User: The target is the bacterial PTS galactitol transporter subunit IIB.

Target sequence: MKQVLVACGAGIATSTVVNNAIEEIAKEHNIKVDIKQIKITEVGPYEDTADLLVTTAMTKKEYKFPVINARNFLTGIGIEETKQQILTELQK

Starting antibody Fv, numbered sequentially along each chain: VH: QVQLVQSGAEVKKPGSSVKVSCKASGYTFSDSEVHWVRQAPGQGLEWMGEIDPINGDTDYNQRFKGRVTITADESTSTAYMELSSLRSEDTAVYYCARFDFEKIVPLDIWGQGTLVTVSS VL: DIVMTQTPLSLSVTPGQPASISCRSSQSLLHSFGLTYLHWYLQKPGQSPQLLIYEVSNRFSGVPDRFSGSGSGTDFTLKISRVEAEDVGVYYCMQASKSPNTFGQGTKLEIK

Predicted structure:
């Protein structure tokens, strides 16, 4: 089961949209996911267990797992490309 | 003061290229996208493309058939738009505008515009 | 490309009277997530465009509450409850739901 962290700095609505997108992708592809909506400053406790970070709150910190830029969910353009990036990481 | 300041007007010949700069100040450059929009004389607005400075990701309006290149230099807080193989119909005012990721506001600040005149 | 069609293209209004501008998209702007990336801009004479309304109905900071946006799917409306002299200019809708971003043709608002 993949653990996915969602860290969006602005607005609860954006975090909910990203969370729902990940759930939709996982359901469509029969992938079991555990999604945690967190603040970017709260990533530390999950560093040894998380598989993916999807965030609009970009940081210079390097993690043991991939980081996907979710800013397209704020702008509208490129959402399908970002969803494909998420799917690719969930399938690894 | 949050602002976008563009380079000055240019006169170009058909077939040449133009590179317009857009310098940001008053905010953290990597916390916003930069969009480019043009307006031919007496016409409406036409979106050209955008860049996310954090990773250099771009999206372009395919109507330009690969003639547009958008770049960003985080060290100088400056975005650039280069349009190649210029035609007379590329005569327009070129604007940069930001999408503020912090406030989640689309194109809330626009540059002053750069007139590019393409004449034979 | 999504075509955005504005009506009317020109509008002449007596100060104090309402105005309504329609924007229609060639396909639905609704994402499966329930968000609609439809925005309204005003370009006053000799100026750069300025944001009025984002995501259909959210008024940008500093925009008077006489401006409102509504709509869904393919049909969107910008309303001005009482037009003032400072409202003159060209109004554009823009969609950001699908690349490329596209604007309507613009609606020129004048004071009679």
């Amino acid at each position: 089961m993949k653990q996915v962290l969602v860290a969006c700095g602005a607005g609860i609505a954006t975090s909910t949209v990203v969370n729902n997108a990940i759930e939709e992708i996982a359901k469509e592809h029969n992938i079991k996911v555990d999604i945690k909506q967190i603040k970017i400053t709260e990533v530390g406790p999950y560093e040894d267990t998380a598989d993916l970070l999807v965030t609009t709150a970009m940081t210079k910190k390097e993690y043991k797992f991939p980081v996907i830029n979710a800013r397209n969910f704020l702008t509208g353009i490129g959402i399908e490309e970002t969803k494909q990036q998420i799917l690719t990481e969930l399938q690894k | 003061q949050v602002q976008l300041v563009q380079s000055g007007a240019e006169v170009k010949k058909p077939g040449s290229s133009v590179k317009v700069s857009c310098k940001a100040s008053g905010y953290t450059f990597s916390d916003s996208e930069v969009h480019w929009v043009r307006q031919a004389p007496g016409q409406g607005l036409e979106w050209m493309g955008e860049i996310d400075p954090i990773n250099g990701d771009t999206d372009y309006n395919q109507r330009f058939k690969g003639r547009v290149t958008i770049t960003a230099d985080e060290s100088t807080s400056t975005a650039y738009m280069e349009l190649s193989s210029l035609r007379s119909e590329d005569t327009a005012v070129y604007y940069c505008a930001r999408f503020d990721f912090e406030k989640i506001v689309p194109l809330d600040i626009w540059g002053q515009g750069t007139l590019v005149t393409v004449s034979s | 490309d999504i075509v955005m069609t504005q009506t009317p293209l020109s509008l002449s209004v007596t100060p104090g009277q309402p105005a309504s501008i329609s924007c229609r998209s060639s396909q639905s702007l609704l994402h499966s997530f329930g968000l609609t990336y439809l925005h309204w801009y005003l370009q006053k004479p000799g100026q750069s465009p300025q944001l009025l309304i984002y995501e259909v109905s959210n008024r940008f900071s500093g925009v008077p509450d006489r401006f409102s946006g509504s709509g869904s799917g393919t049909d969107f409306t910008l309303k001005i409850s009482r037009v003032e002299a400072e409202d003159v200019g060209v109004y554009y809708c823009m969609q950001a739901s699908k690349s490329p971003n596209t604007f309507g043709q613009g609606t020129k608002l004048e004071i009679k």

Advisor: All structures and binding outcomes here are predictions, with no experiment behind them.

User: The first step is VH N55T + VH F101Q + VL A96L. What happens?

Advisor: VH N55 grazes target N69, VH F101 rests against target R71, L74 and T75, and VL A96 shares a backbone hydrogen bond with target I77. The trio is predicted to diminish binding sharply. No reliable pose emerges; losing the aromatic ring may matter, but the three effects cannot be separated.

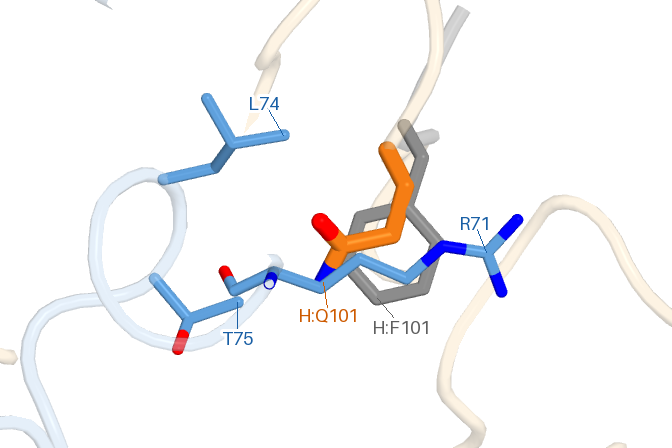
VH F101Q is overlaid on the earlier pose, with the old side chain gray, the new one orange and target R71, L74 and T75 blue. Here and below, any dashes link polar atoms that lie close in one sampled model; the text goes by what most predictions agree on, which may be fewer bonds.

User: What about VH D59N + VH I104A?

Advisor: VH D59 brushes target I77, while VH I104 lies against target A10 and L74. This pair comes out ahead in the prediction and becomes the best design so far. VH N59 settles against I77, and VH A104 only skims target T14 and L74. Removing a charge beside hydrophobic I77 may help, as may trimming CDR-H3.

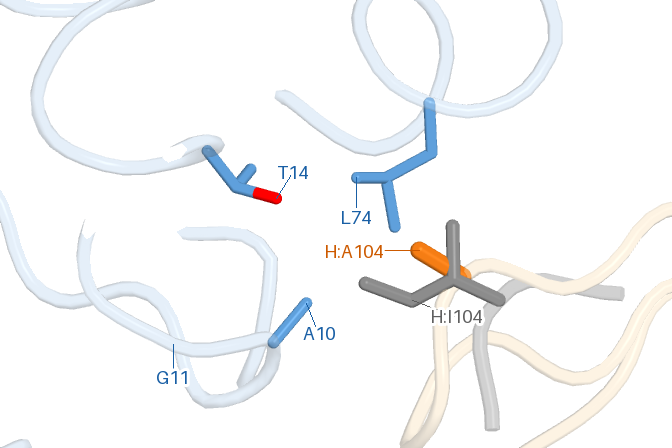
VH I104A is shown with target A10, G11, T14 and L74.

User: And VH I54E + VH F101E?

Advisor: VH I54 contacts target M58 and makes a backbone hydrogen bond to target K60; VH F101 covers target R71, L74 and T75. The variant comes out far behind in the prediction, with no dependable pose. Two carboxylates probably substitute poorly for nonpolar contacts, even near positive charges.

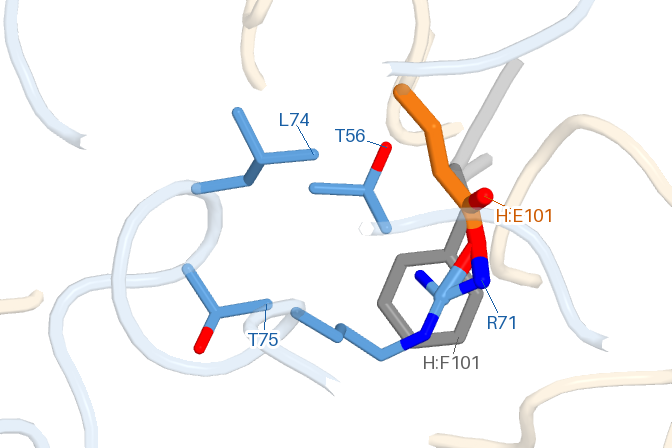
VH F101E appears with target T56, R71, L74 and T75.

User: How does VH F101L + VL A96M fare?

Advisor: VH F101 has those same partners, and VL A96 now lightly touches target T75, G76 and I77. These substitutions are predicted to diminish binding. Leucine keeps R71 and L74 but loses T75, VL M96 forms a backbone hydrogen bond with I77, and VL Y37 loses its packing against target F73. Either the missing ring or the bulkier methionine could be responsible.

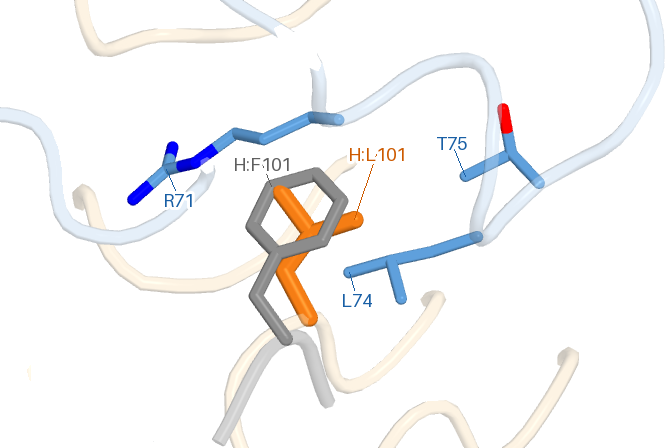
VH F101L is drawn beside target R71, L74 and T75.

User: What does VH F101Y do alone?

Advisor: The phenylalanine, in CDR-H3, meets target R71, L74 and T75. Predicted binding is essentially unchanged, so the best design so far stays. Tyrosine retains R71 and L74 but not T75, and VH N59 eases off target I77. Either aromatic ring seems acceptable here.

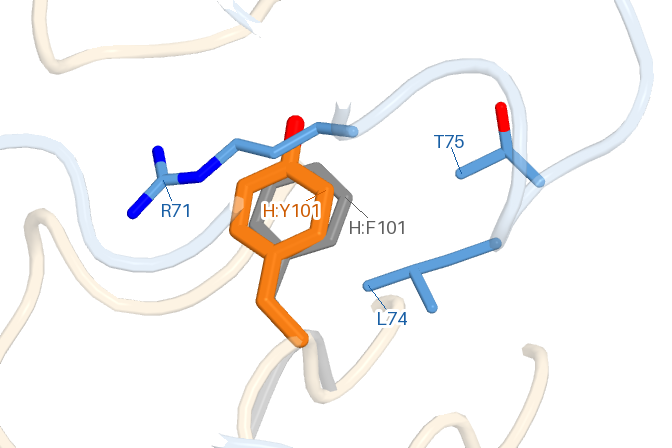
VH F101Y is shown with target R71, L74 and T75.

User: Next is VH F99M + VL F33N + VL A96E.

Advisor: VH F99 contacts target L74 and T75, VL F33 sits against target V17, F73 and I79, and VL A96 skims target T75 through I77. The combination comes out far behind in the prediction. It has no credible pose, plausibly because it removes two rings and brings a charge to a largely nonpolar surface.

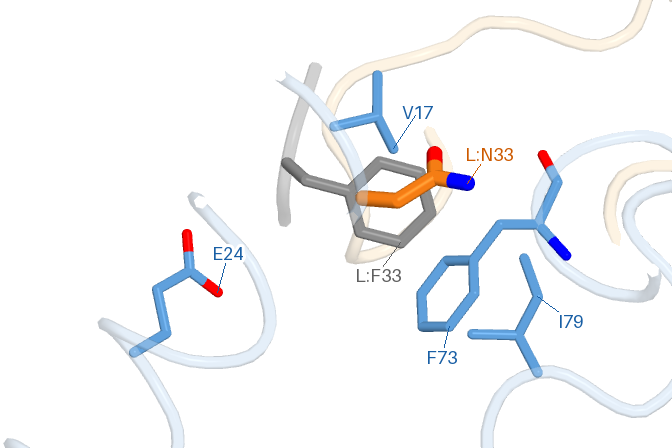
VL F33N is overlaid on the earlier pose near target V17, E24, F73 and I79.

User: What about VL P100S?

Advisor: VL P100, in CDR-L3, has no steady target contact. Serine is predicted to boost binding and is carried forward. It only grazes target I77, but VL K98 gains a backbone hydrogen bond with target G78, while VL H31 and VL S99 loosen against target I79 and I77, respectively. Removing proline may free the loop to pair with the target's backbone.

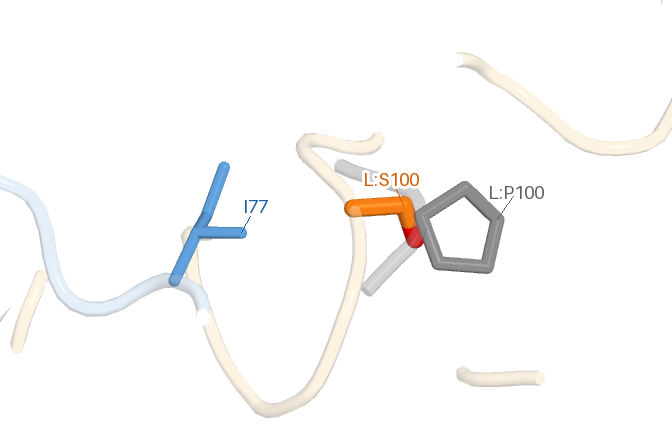
VL P100S appears beside target I77.

User: And VL L35I + VL S99G?

Advisor: VL L35 leans on target V17, and VL S99 brushes target I77. In the prediction, this step comes out behind. Both contacts persist, but the bond between VL K98 and target G78 disappears. Glycine may make the loop too flexible, though its effect is not isolated.

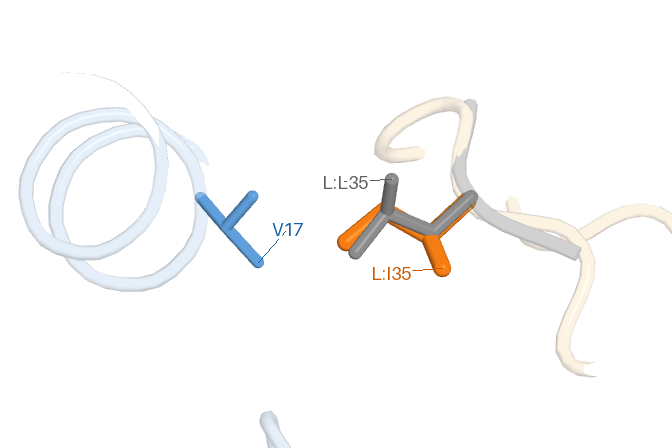
VL L35I is drawn with target V17.

User: How about VH F101Y + VL S99M?

Advisor: VH F101 lies against target R71, L74 and T75, while VL S99 just reaches target I77. The pair is predicted to diminish binding. Tyrosine again gives up T75, and methionine adds no packing. Since tyrosine was neutral in an earlier background, methionine is the likelier cause, though the contacts do not show why.

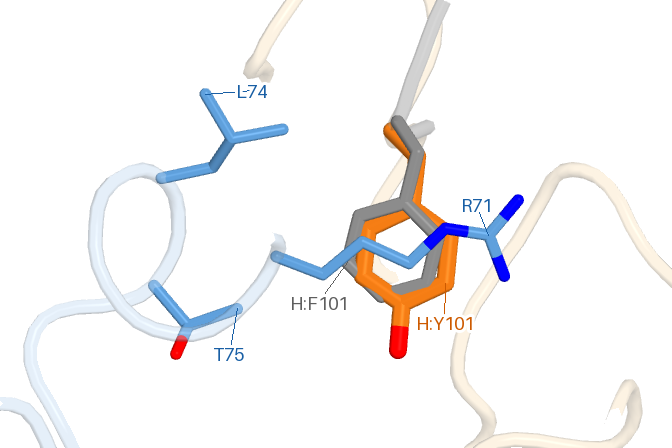
VH F101Y is pictured near target R71, L74 and T75.

User: What happens with VL H31I + VL S32R + VL N101A?

Advisor: VL H31 grazes target I79, VL S32 hydrogen-bonds to target E24, and VL N101 rests on target I77. This set comes out ahead in the prediction, and all three join the best design so far. VL R32 forms a salt bridge with E24, despite the like charge of target K83 nearby. VL I31 has no stable contact, and VL A101 only skims I77.

Elsewhere, VH E102 gains a backbone hydrogen bond with target A10, VL F33 adds target N20 and A21, and VH F101 loses target L74. The salt bridge plausibly contributes, but no single substitution can take the credit.

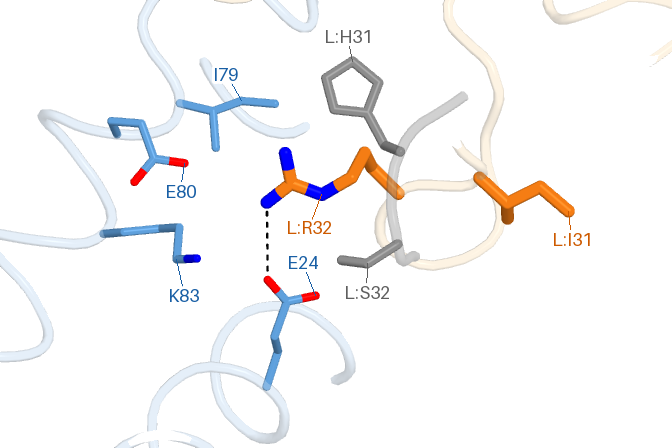
VL S32R + VL H31I is shown with target E24, I79, E80 and K83.

User: Next is VH F99W + VL G34I.

Advisor: VH F99 contacts target L74 and T75; VL G34 brushes target N20. Together the substitutions are predicted to diminish binding greatly. Tryptophan keeps only T75, and VL I34 meets target I79, while VL F33 leaves target V17 and VH E102 loses its bond to target A10. Added bulk may shift the loops.

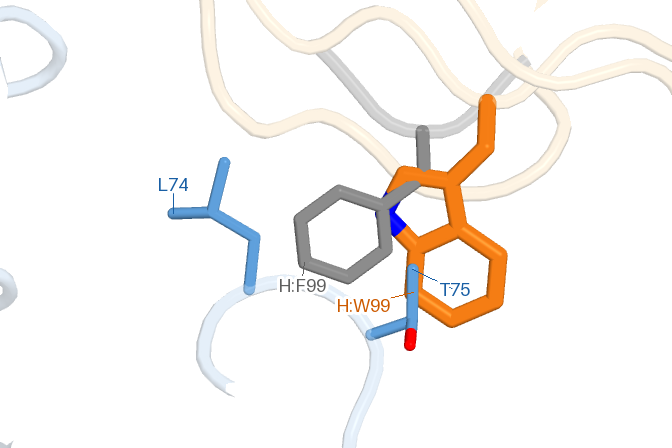
VH F99W appears with target L74 and T75.

User: And VH N59K + VH F101V + VL S99G?

Advisor: VH N59 sits on target I77, VH F101 on target R71 and T75, and VL S99 grazes target I77 and G78. The variant comes out far behind in the prediction. Lysine keeps I77, valine keeps only R71, and glycine skims I77. The backbone bonds to target A10 and G78 both vanish, suggesting that both CDR3 loops are disturbed.

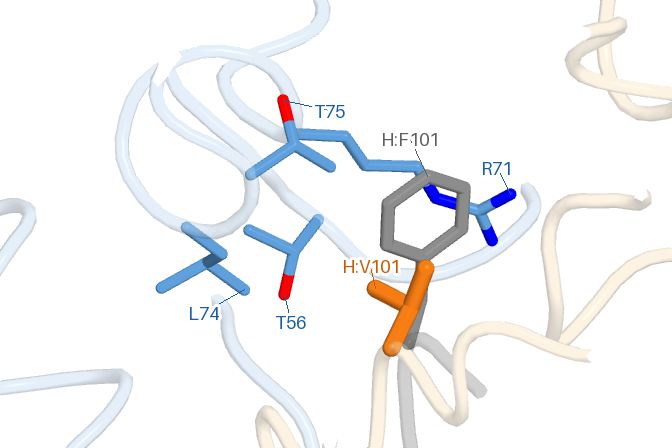
VH F101V is drawn with target T56, R71, L74 and T75.

User: What does VH F99Q do?

Advisor: The ring rests against target L74 and T75. Replacing it is predicted to diminish binding. Glutamine holds only T75, and although VH F101 picks up L74, VH E102 loses its bond to target A10. A polar amide probably suits L74 less well than phenylalanine does.

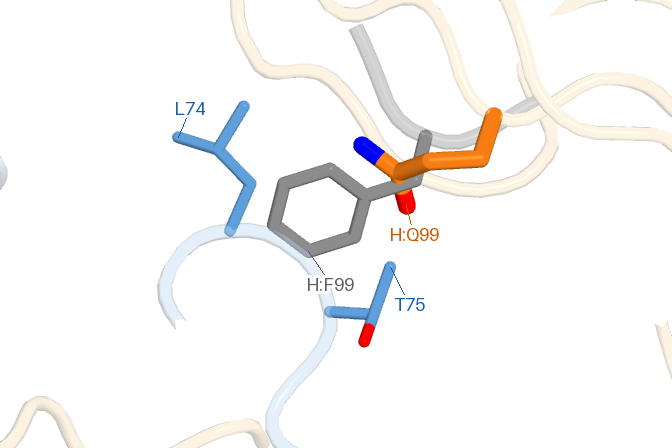
VH F99Q is shown beside target L74 and T75.

User: How about VH A104G + VL A96E + VL A101S?

Advisor: VH A104 skims target T14 and L74; VL A96 now nestles against target I77, which VL A101 grazes. In the prediction, this step comes out far behind. No trustworthy pose remains, though a charge beside I77 is a reasonable suspect.

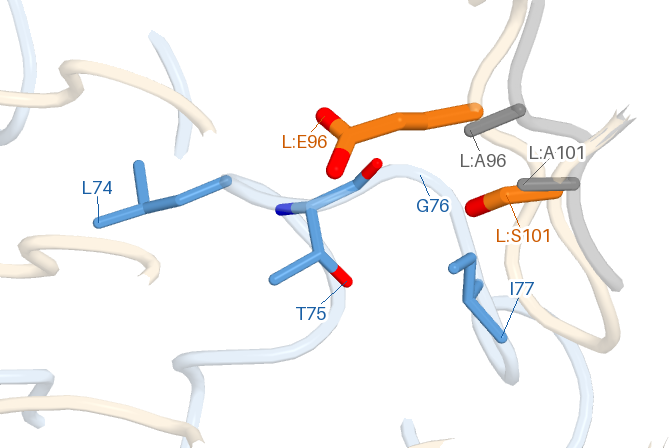
VL A96E + VL A101S is overlaid on the earlier pose near target L74, T75, G76 and I77.

User: And VH A104N + VL S97N?

Advisor: VH A104 lightly touches target T14 and L74, as VL S97 does target G76. The pair is predicted to diminish binding. VH N104 packs more closely on both partners and VL N97 gains a backbone hydrogen bond with G76, yet VH E102 loses its bond to target A10. The larger VH side chain may displace CDR-H3.

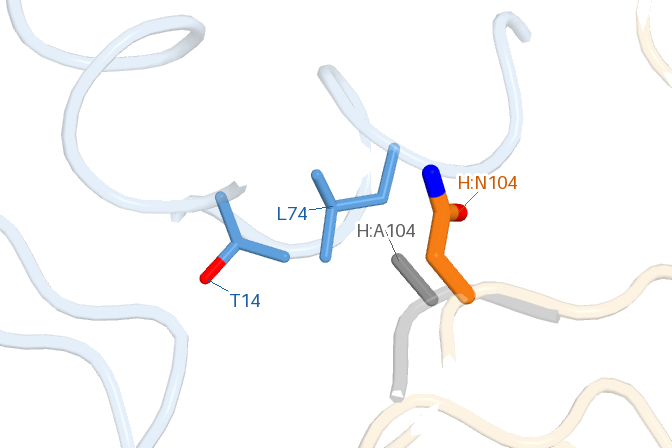
VH A104N appears with target T14 and L74.

User: What about VL Y37L?

Advisor: This CDR-L1 tyrosine hydrogen-bonds to the backbone of target F73 and lies across target F73 through G76 and I79. Leucine comes out behind in the prediction. It merely brushes L74, T75 and G76, presumably lacking the ring's reach as well as its hydroxyl.

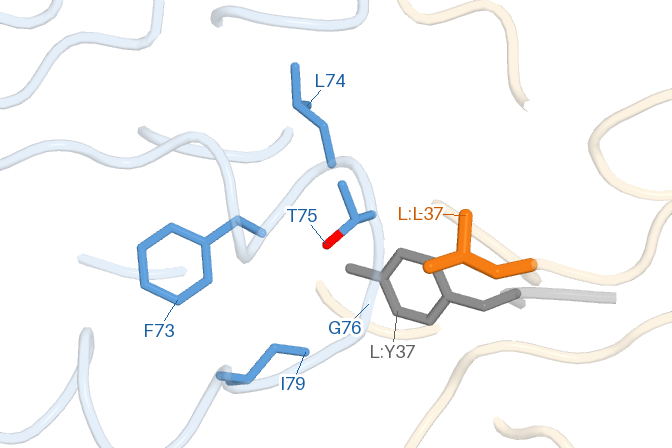
VL Y37L is drawn with target F73, L74, T75, G76 and I79.

User: What does VL A96E do alone?

Advisor: The alanine sits against target I77. Glutamate is predicted to diminish binding sharply. It contacts target T75 and I77, but VL F33 loses packing against target I79, VL Y37 against target F73, and VH E102 loses its bond to target A10. The site seems to reject its charge or bulk, which could also explain both earlier combinations containing it.

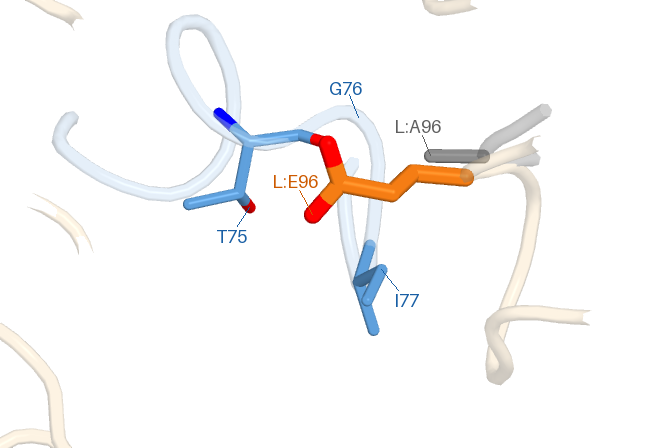
VL A96E is shown with target T75, G76 and I77.

User: Which design is best overall?

Advisor: It carries VH D59N + VH I104A + VL H31I + VL S32R + VL P100S + VL N101A, and comes out far ahead of the start in the prediction, with a confidently modelled interface.

Its sequence: VH: QVQLVQSGAEVKKPGSSVKVSCKASGYTFSDSEVHWVRQAPGQGLEWMGEIDPINGDTNYNQRFKGRVTITADESTSTAYMELSSLRSEDTAVYYCARFDFEKAVPLDIWGQGTLVTVSS VL: DIVMTQTPLSLSVTPGQPASISCRSSQSLLIRFGLTYLHWYLQKPGQSPQLLIYEVSNRFSGVPDRFSGSGSGTDFTLKISRVEAEDVGVYYCMQASKSSATFGQGTKLEIK

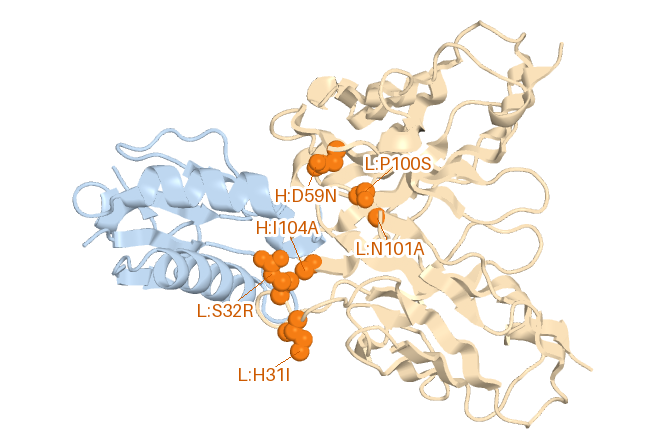
The whole complex shows the target in pale blue and the binder in pale orange, with side chains that differ from the start as orange spheres.

User: What does this target want from a binder?

Advisor: The predictions favor aromatic rings along target R71 to I79: phenylalanine at VH 99, phenylalanine or tyrosine at VH 101, and tyrosine at VL 37. VL F33 extends this cover to the target helix bearing V17 and A21. Around target I77, they favor uncharged neighbors such as VH W47, VH N59 and a small VL A96.

Charges appear best placed where they pair, VH D52 with target R71 and VL R32 with target E24, though neither is tested alone. The favored loops also make backbone hydrogen bonds to target A10 and G78, with alanine at VH 104 and serine at VL 100.

The predictions argue most directly against glutamate at VL 96, glutamine at VH 99 and leucine at VL 37. From combinations only, they also disfavor nonaromatic residues at VH 101, tryptophan at VH 99 and glycine at VL 99.